Q: This site mixes greasy helical side chains, charged neighbors and a strand offering backbone hydrogen bonds. How can a nanobody satisfy all three on an archaeal DUF3303 domain-containing protein?

Target: MLVMQAVKHPADLCPAYNEKYRAMTVEWYEKIEQLASKHGVKFLGSYSDHMAHIVFALYDTPSMDSLLKMFAEPEMSAPLAFCKGRVFPVYDHKTTLSMIKK

Starting nanobody: QVQLQESGGGVVGPGGSLRLACAFSGRTDGIKIVAWFRQTPGEERDFVAAIFPKSGFESYGDFVEGRFTITRDNAKNTVNLQMNFLKPEDTADYYCAAVVRESDGKAEIYWGQGTQVTVSS

The predicted pose of the binder on its target:
Amino acid sequence: MLVMQAVKHPADLCPAYNEKYRAMTVEWYEKIEQLASKHGVKFLGSYSDHMAHIVFALYDTPSMDSLLKMFAEPEMSAPLAFCKGRVFPVYDHKTTLSMIKK
Amino acid sequence: QVQLQESGGGVVGPGGSLRLACAFSGRTDGIKIVAWFRQTPGEERDFVAAIFPKSGFESYGDFVEGRFTITRDNAKNTVNLQMNFLKPEDTADYYCAAVVRESDGKAEIYWGQGTQVTVSS
Repeated sequence: MLVMQAVKHPADLCPAYNEKYRAMTVEWYEKIEQLASKHGVKFLGSYSDHMAHIVFALYDTPSMDSLLKMFAEPEMSAPLAFCKGRVFPVYDHKTTLSMIKK
Repeated sequence: QVQLQESGGGVVGPGGSLRLACAFSGRTDGIKIVAWFRQTPGEERDFVAAIFPKSGFESYGDFVEGRFTITRDNAKNTVNLQMNFLKPEDTADYYCAAVVRESDGKAEIYWGQGTQVTVSS
């Protein structure tokens, strides 16, 4: 199942300007594929809205259970301090097209 | 190892509010994430909300945006789900889950028994 994670960080804690949170963010990016794979989760990509300070991450996961276990890894949870987030299912365009043609 | 007990479910009219509680007992020192899920008969569980107890990071499923709030009460060893502006489509069994990192570094999920929420039209 495809799941989107959207995480908003405060502007004053942006990794571009804050050395401590930059180090945590670098580790997140460097380890996400390996740690996702450890839990049967495929990391499909991460996309940043720098002006809004929102990072989007897309996963293909067998379940929310597996995804939450991956989020529990220290390297995945450390940069999420003081952030707010949303986690929600998404559908590729072929799935959406199939649904609306019925 | 970790036991979870949900409470606070019930019957409410549309636009009403309920407060669910998840109480933890047993070996709770390894809990990394507490989450709420919901399920209707014959369907997969839907993610509702999660909290990372140490950092306080909160995350919500798309369909509950702005209506539900997850909070932690360290003194009572509980995690609560405040549910406002309830709709008939929120009718489900609500399950608490804890993601625990065991001493061997593996993550396990422990589930509560569920509490029924019914929003009657």

A: At the outset, CDR1 and CDR3 lie against the target's helical surface, while CDR2 reaches its strand. Numbering is sequential along each chain, not by an antibody scheme. All structures and outcomes here are computed, and none is confirmed by experiment.

Q: With F57I in CDR2 and E108P in CDR3, would binding get stronger?

A: No, it is predicted to weaken greatly. Binder F57 rests on target V7, L80 and C83 through G85, while E108 grazes target K69. The variant has no reliable pose. Proline might distort CDR3, but this step cannot separate the mutations.

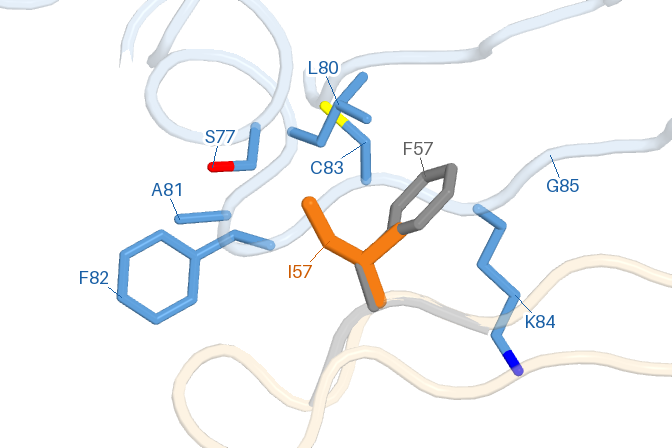
F57I, overlaid on the earlier pose near target L80 and C83 to G85, with the old side chain gray, the new orange and the target blue. Each close-up shows one of several predicted models, with close polar atoms joined by dashes; the text follows the consensus of the predictions, so the two can differ.

Q: Does the CDR3 pair R101L and A107I enhance affinity?

A: Yes, predicted affinity rises. R101 hydrogen-bonds to the target's A72 backbone, whereas leucine leans on P74. Isoleucine extends alanine's contact with target K69 to H39, A72 and E73. Added nonpolar surface plausibly outweighs the lost hydrogen bonds, including backbone links to the strand, though neither mutation earns credit alone. This becomes the parent sequence.

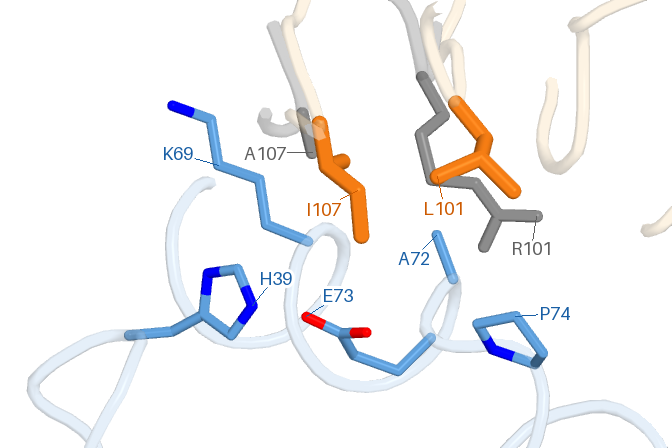
R101L and A107I beside target H39, K69, A72, E73 and P74.

Q: Is E108G, in CDR3, at least as good as the parent sequence?

A: Yes, it matches in the prediction. Glycine gives up the faint touch on target K69, and binder W111 picks up target D65. The glutamate seems to contribute little. A tie leaves the parent sequence unchanged.

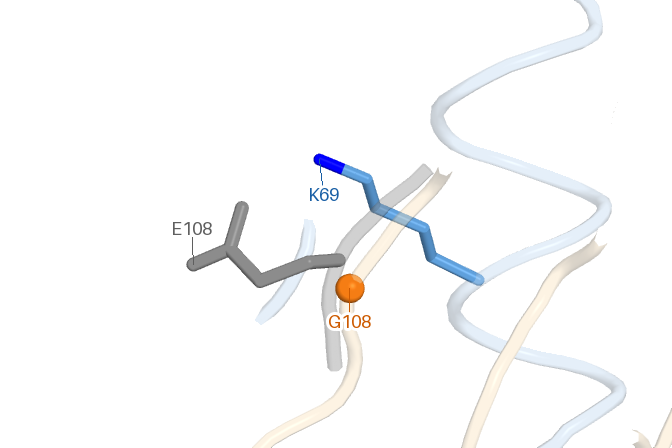
E108G near target K69.

Q: Would S55L in CDR2 strengthen binding?

A: No, modelled binding stays about the same. Serine touches target A81, while leucine meets L80, and binder F57 gains target R86. Trading one helical contact for another apparently adds little.

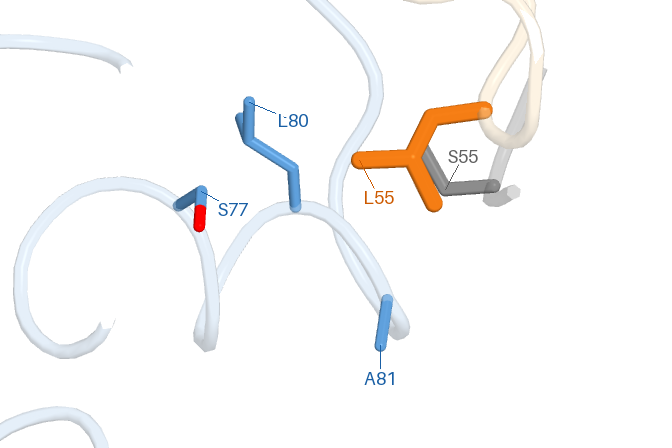
S55L near target S77, L80 and A81.

Q: Does S59A in CDR2 improve affinity?

A: No, computed affinity is comparable. Serine sits against target V87 and hydrogen-bonds to its backbone, while alanine only brushes G85 and V87. That bond appears dispensable.

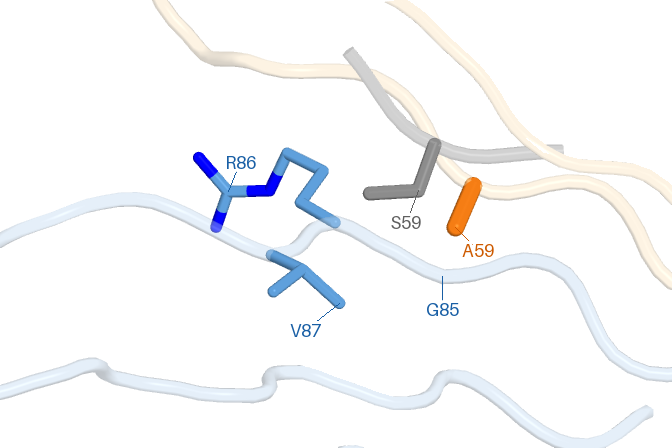
S59A beside target G85, R86 and V87.

Q: Does E108D in CDR3 hold up against the parent sequence?

A: Yes, it is predicted to match. The shorter acid loses the glancing contact with target K69, while binder A50 gains target L68. As with glycine, that lysine contact seems unimportant.

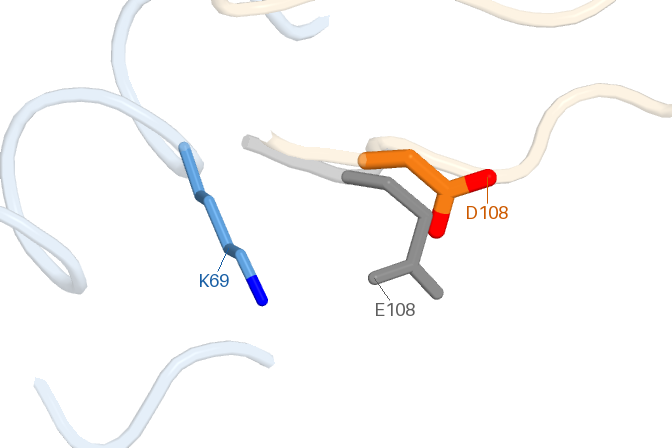
E108D near target K69.

Q: Would K32N in CDR1 with E58P in CDR2 tighten binding?

A: No, predicted binding weakens. Asparagine keeps lysine's contact with target A72 and adds a hydrogen bond to its backbone. Proline turns a slight touch on target G85 into a backbone hydrogen bond. However, binder F57 loses target L80 and G85, which may cost more than these bonds repay. The pair is dropped.

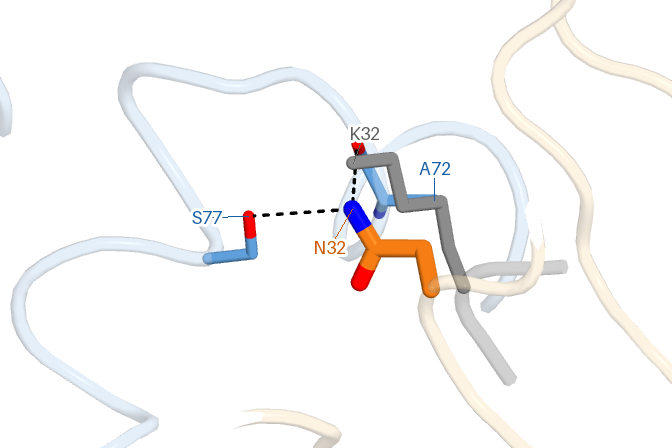
K32N near target A72 and S77.

Q: Do F57P in CDR2 and I109V in CDR3 enhance affinity?

A: No, expected affinity falls sharply. Of phenylalanine's partners, target L80, C83, K84 and G85, proline keeps only L80. Valine retains target K69 but loses D65. Both shrink the interface, and proline also removes a backbone NH, so either could be responsible.

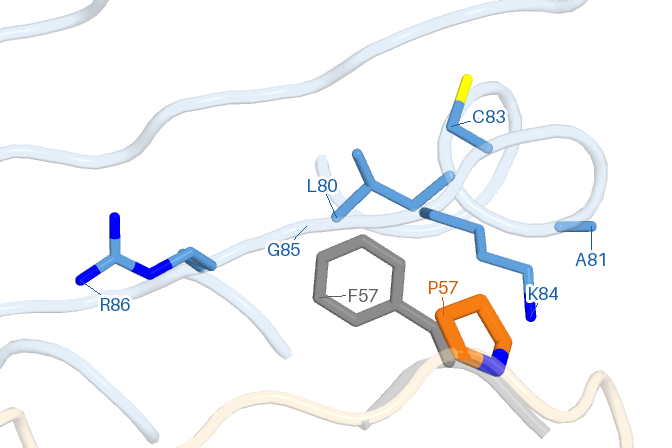
F57P near target L80, A81 and C83 to R86.

Q: Is F52L in CDR2 at least as good as the parent sequence?

A: Yes, the prediction puts them level. Phenylalanine covers target F71, S77 and L80, and leucine only S77. Among other shifts, binder E58 gains a salt bridge to target K84 and a backbone bond to G85, which may compensate.

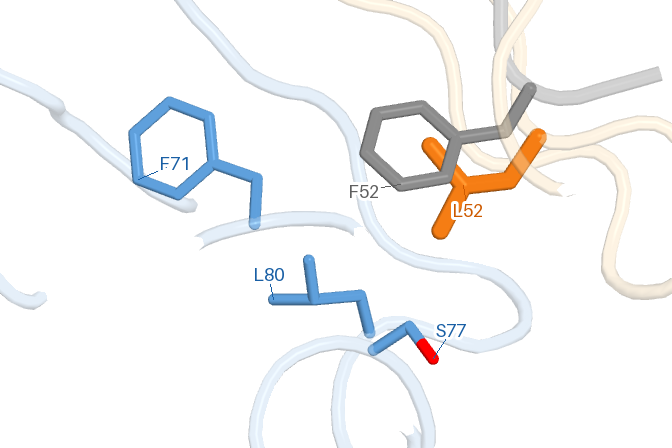
F52L beside target F71, S77 and L80.

Q: Would F52M and F57V, both in CDR2, strengthen binding?

A: No, modelled binding weakens. Methionine keeps only target L80, losing F71 and S77, and valine keeps only G85. Removing both rings probably leaves the surface between helix and strand poorly covered, though the blame cannot be divided.

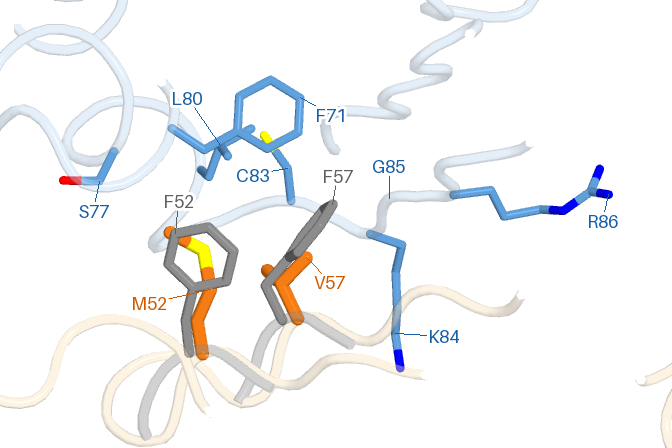
F52M and F57V near target F71, S77, L80 and C83 to R86.

Q: Does I33W in CDR1 raise affinity?

A: No, predicted affinity is comparable. Tryptophan meets the same target residues as isoleucine: L68, F71 and A72. On L68, binder A50 replaces F37. This nonpolar patch seems to accept extra bulk without rewarding it.

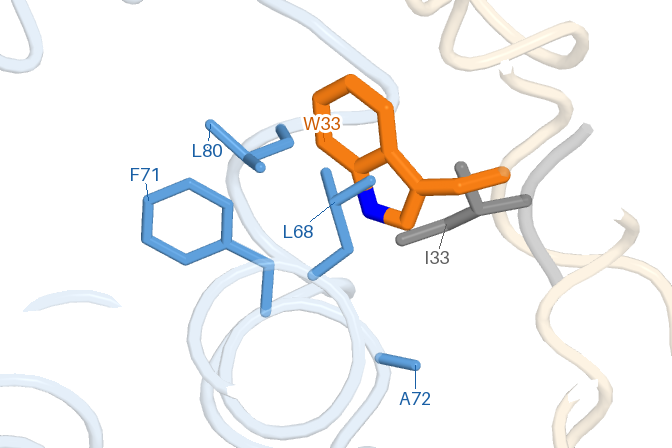
I33W beside target L68, F71, A72 and L80.

Q: Does S59V in CDR2 at least equal the parent sequence?

A: Yes, it matches by computation. Valine stays against target V87 without serine's hydrogen bond. Like alanine, it suggests the hydroxyl is optional.

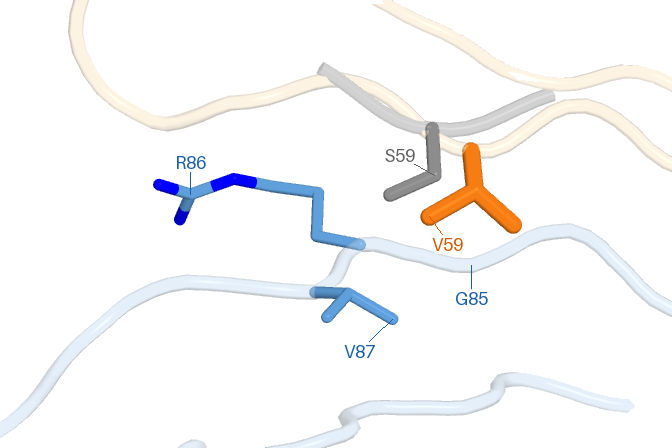
S59V beside target G85, R86 and V87.

Q: With I33V in CDR1 and F57W in CDR2, would binding get stronger?

A: No, it is expected to stay about the same. Valine keeps target L68 but loses F71 and A72. Tryptophan gives up target C83, adds R86 and V87, and hydrogen-bonds to the G85 backbone. Binder I109 also loses target D65. Gains and losses may cancel.

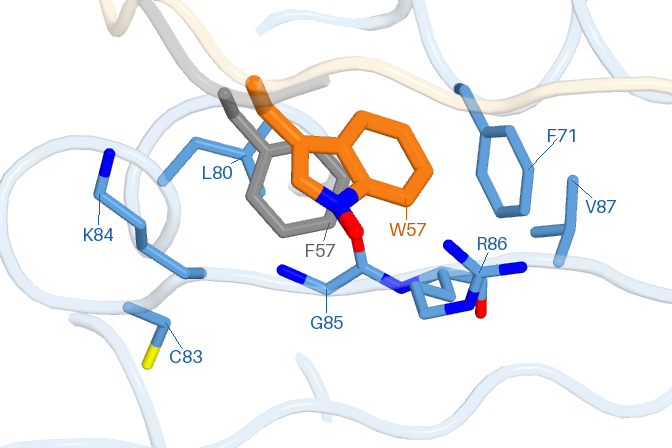
F57W near target F71, L80 and C83 to V87.

Q: Do I107F and I109P in CDR3 enhance affinity?

A: No, predicted affinity drops steeply. In the parent sequence, these isoleucines together cover target H39, D65, K69, A72 and E73. The variant yields no dependable pose, so its contacts cannot explain the result. Crowding by the ring or backbone strain from proline are both possible.

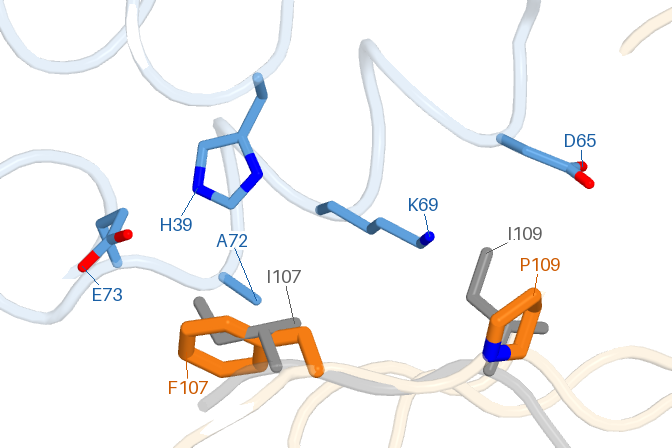
I107F and I109P near target H39, D65, K69, A72 and E73.

Q: Is F57I alone, in CDR2, at least as good as the parent sequence?

A: Yes, and it is predicted to surpass it. Isoleucine keeps target L80, C83, K84 and G85 and adds R86. Binder S55 gains a backbone hydrogen bond to target K84, while framework F37 moves from target M64 and L68 to D65. A branched side chain that favors extended backbone may help CDR2 settle along the strand. This also casts suspicion on E108P in the first step, although the parent sequence differed then. F57I is carried forward.

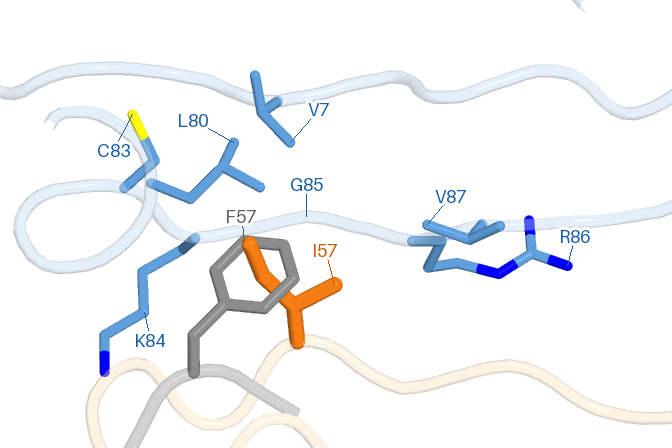
F57I beside target V7, L80 and C83 to V87.

Q: Would D29S in CDR1 and G56D in CDR2 strengthen binding?

A: No, computed binding stays about the same. Position 29 has no stable target contact either way. Unlike glycine, D56 touches target K84 and makes backbone hydrogen bonds with C83 and G85. Binder S55 loses its bond to K84 and binder K54 leaves target A81, perhaps offsetting the gain.

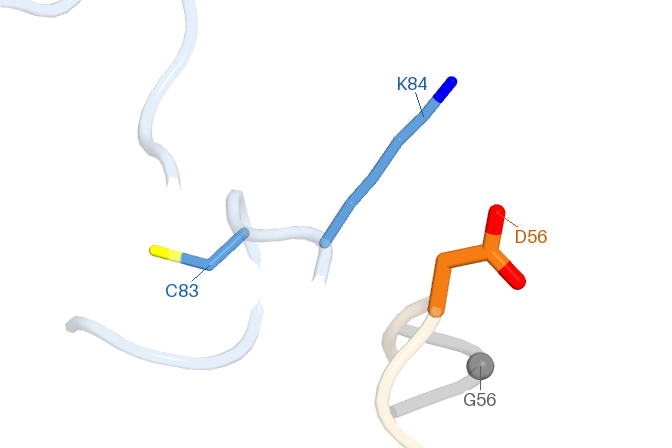
G56D near target C83 and K84.

Q: Does G30S in CDR1 improve affinity?

A: No, predicted affinity is comparable. Neither residue engages the target consistently. Binder K54 loses target A81 and binder V99 loses target K69, with no evident cost.

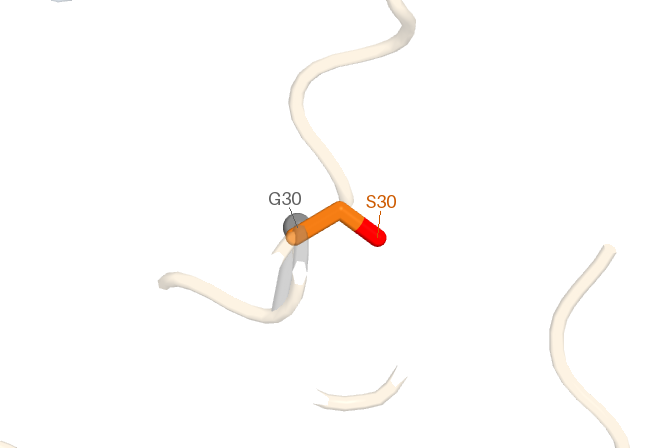
G30S, with no target residue close enough to draw.

Q: Which design comes out best?

A: The one carrying F57I, R101L and A107I, with a confidently modelled interface and far better predicted binding than the start.

Final nanobody: QVQLQESGGGVVGPGGSLRLACAFSGRTDGIKIVAWFRQTPGEERDFVAAIFPKSGIESYGDFVEGRFTITRDNAKNTVNLQMNFLKPEDTADYYCAAVVLESDGKIEIYWGQGTQVTVSS

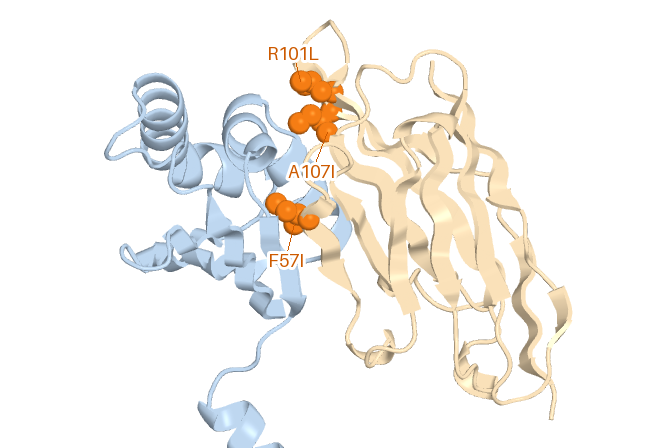
The final complex, with the target pale blue, the binder pale orange and the mutated side chains as orange spheres.

Q: What does this target want from a binder?

A: The predictions favor nonpolar coverage of the helical surface, with CDR2 hydrogen-bonded along the strand. In CDR3, they favor L101 on target P74 together with I107 on target K69, A72 and E73, with I109 retained beside D65 and K69. Binder position 57 does best with isoleucine spanning target L80 and C83 through R86. Binder positions 33 and 52 cover the patch around target F71 and tolerate some change in hydrophobic size.

Tested substitutions at binder positions 29, 30, 55, 56 and 59, and glycine or aspartate at 108, make little predicted difference, and extra hydrogen bonds do not reliably help. The predictions argue against shrinking 52 and 57 together to methionine and valine, and against proline at 57, 58, 108 or 109, though each proline comes with a second mutation that could share the blame.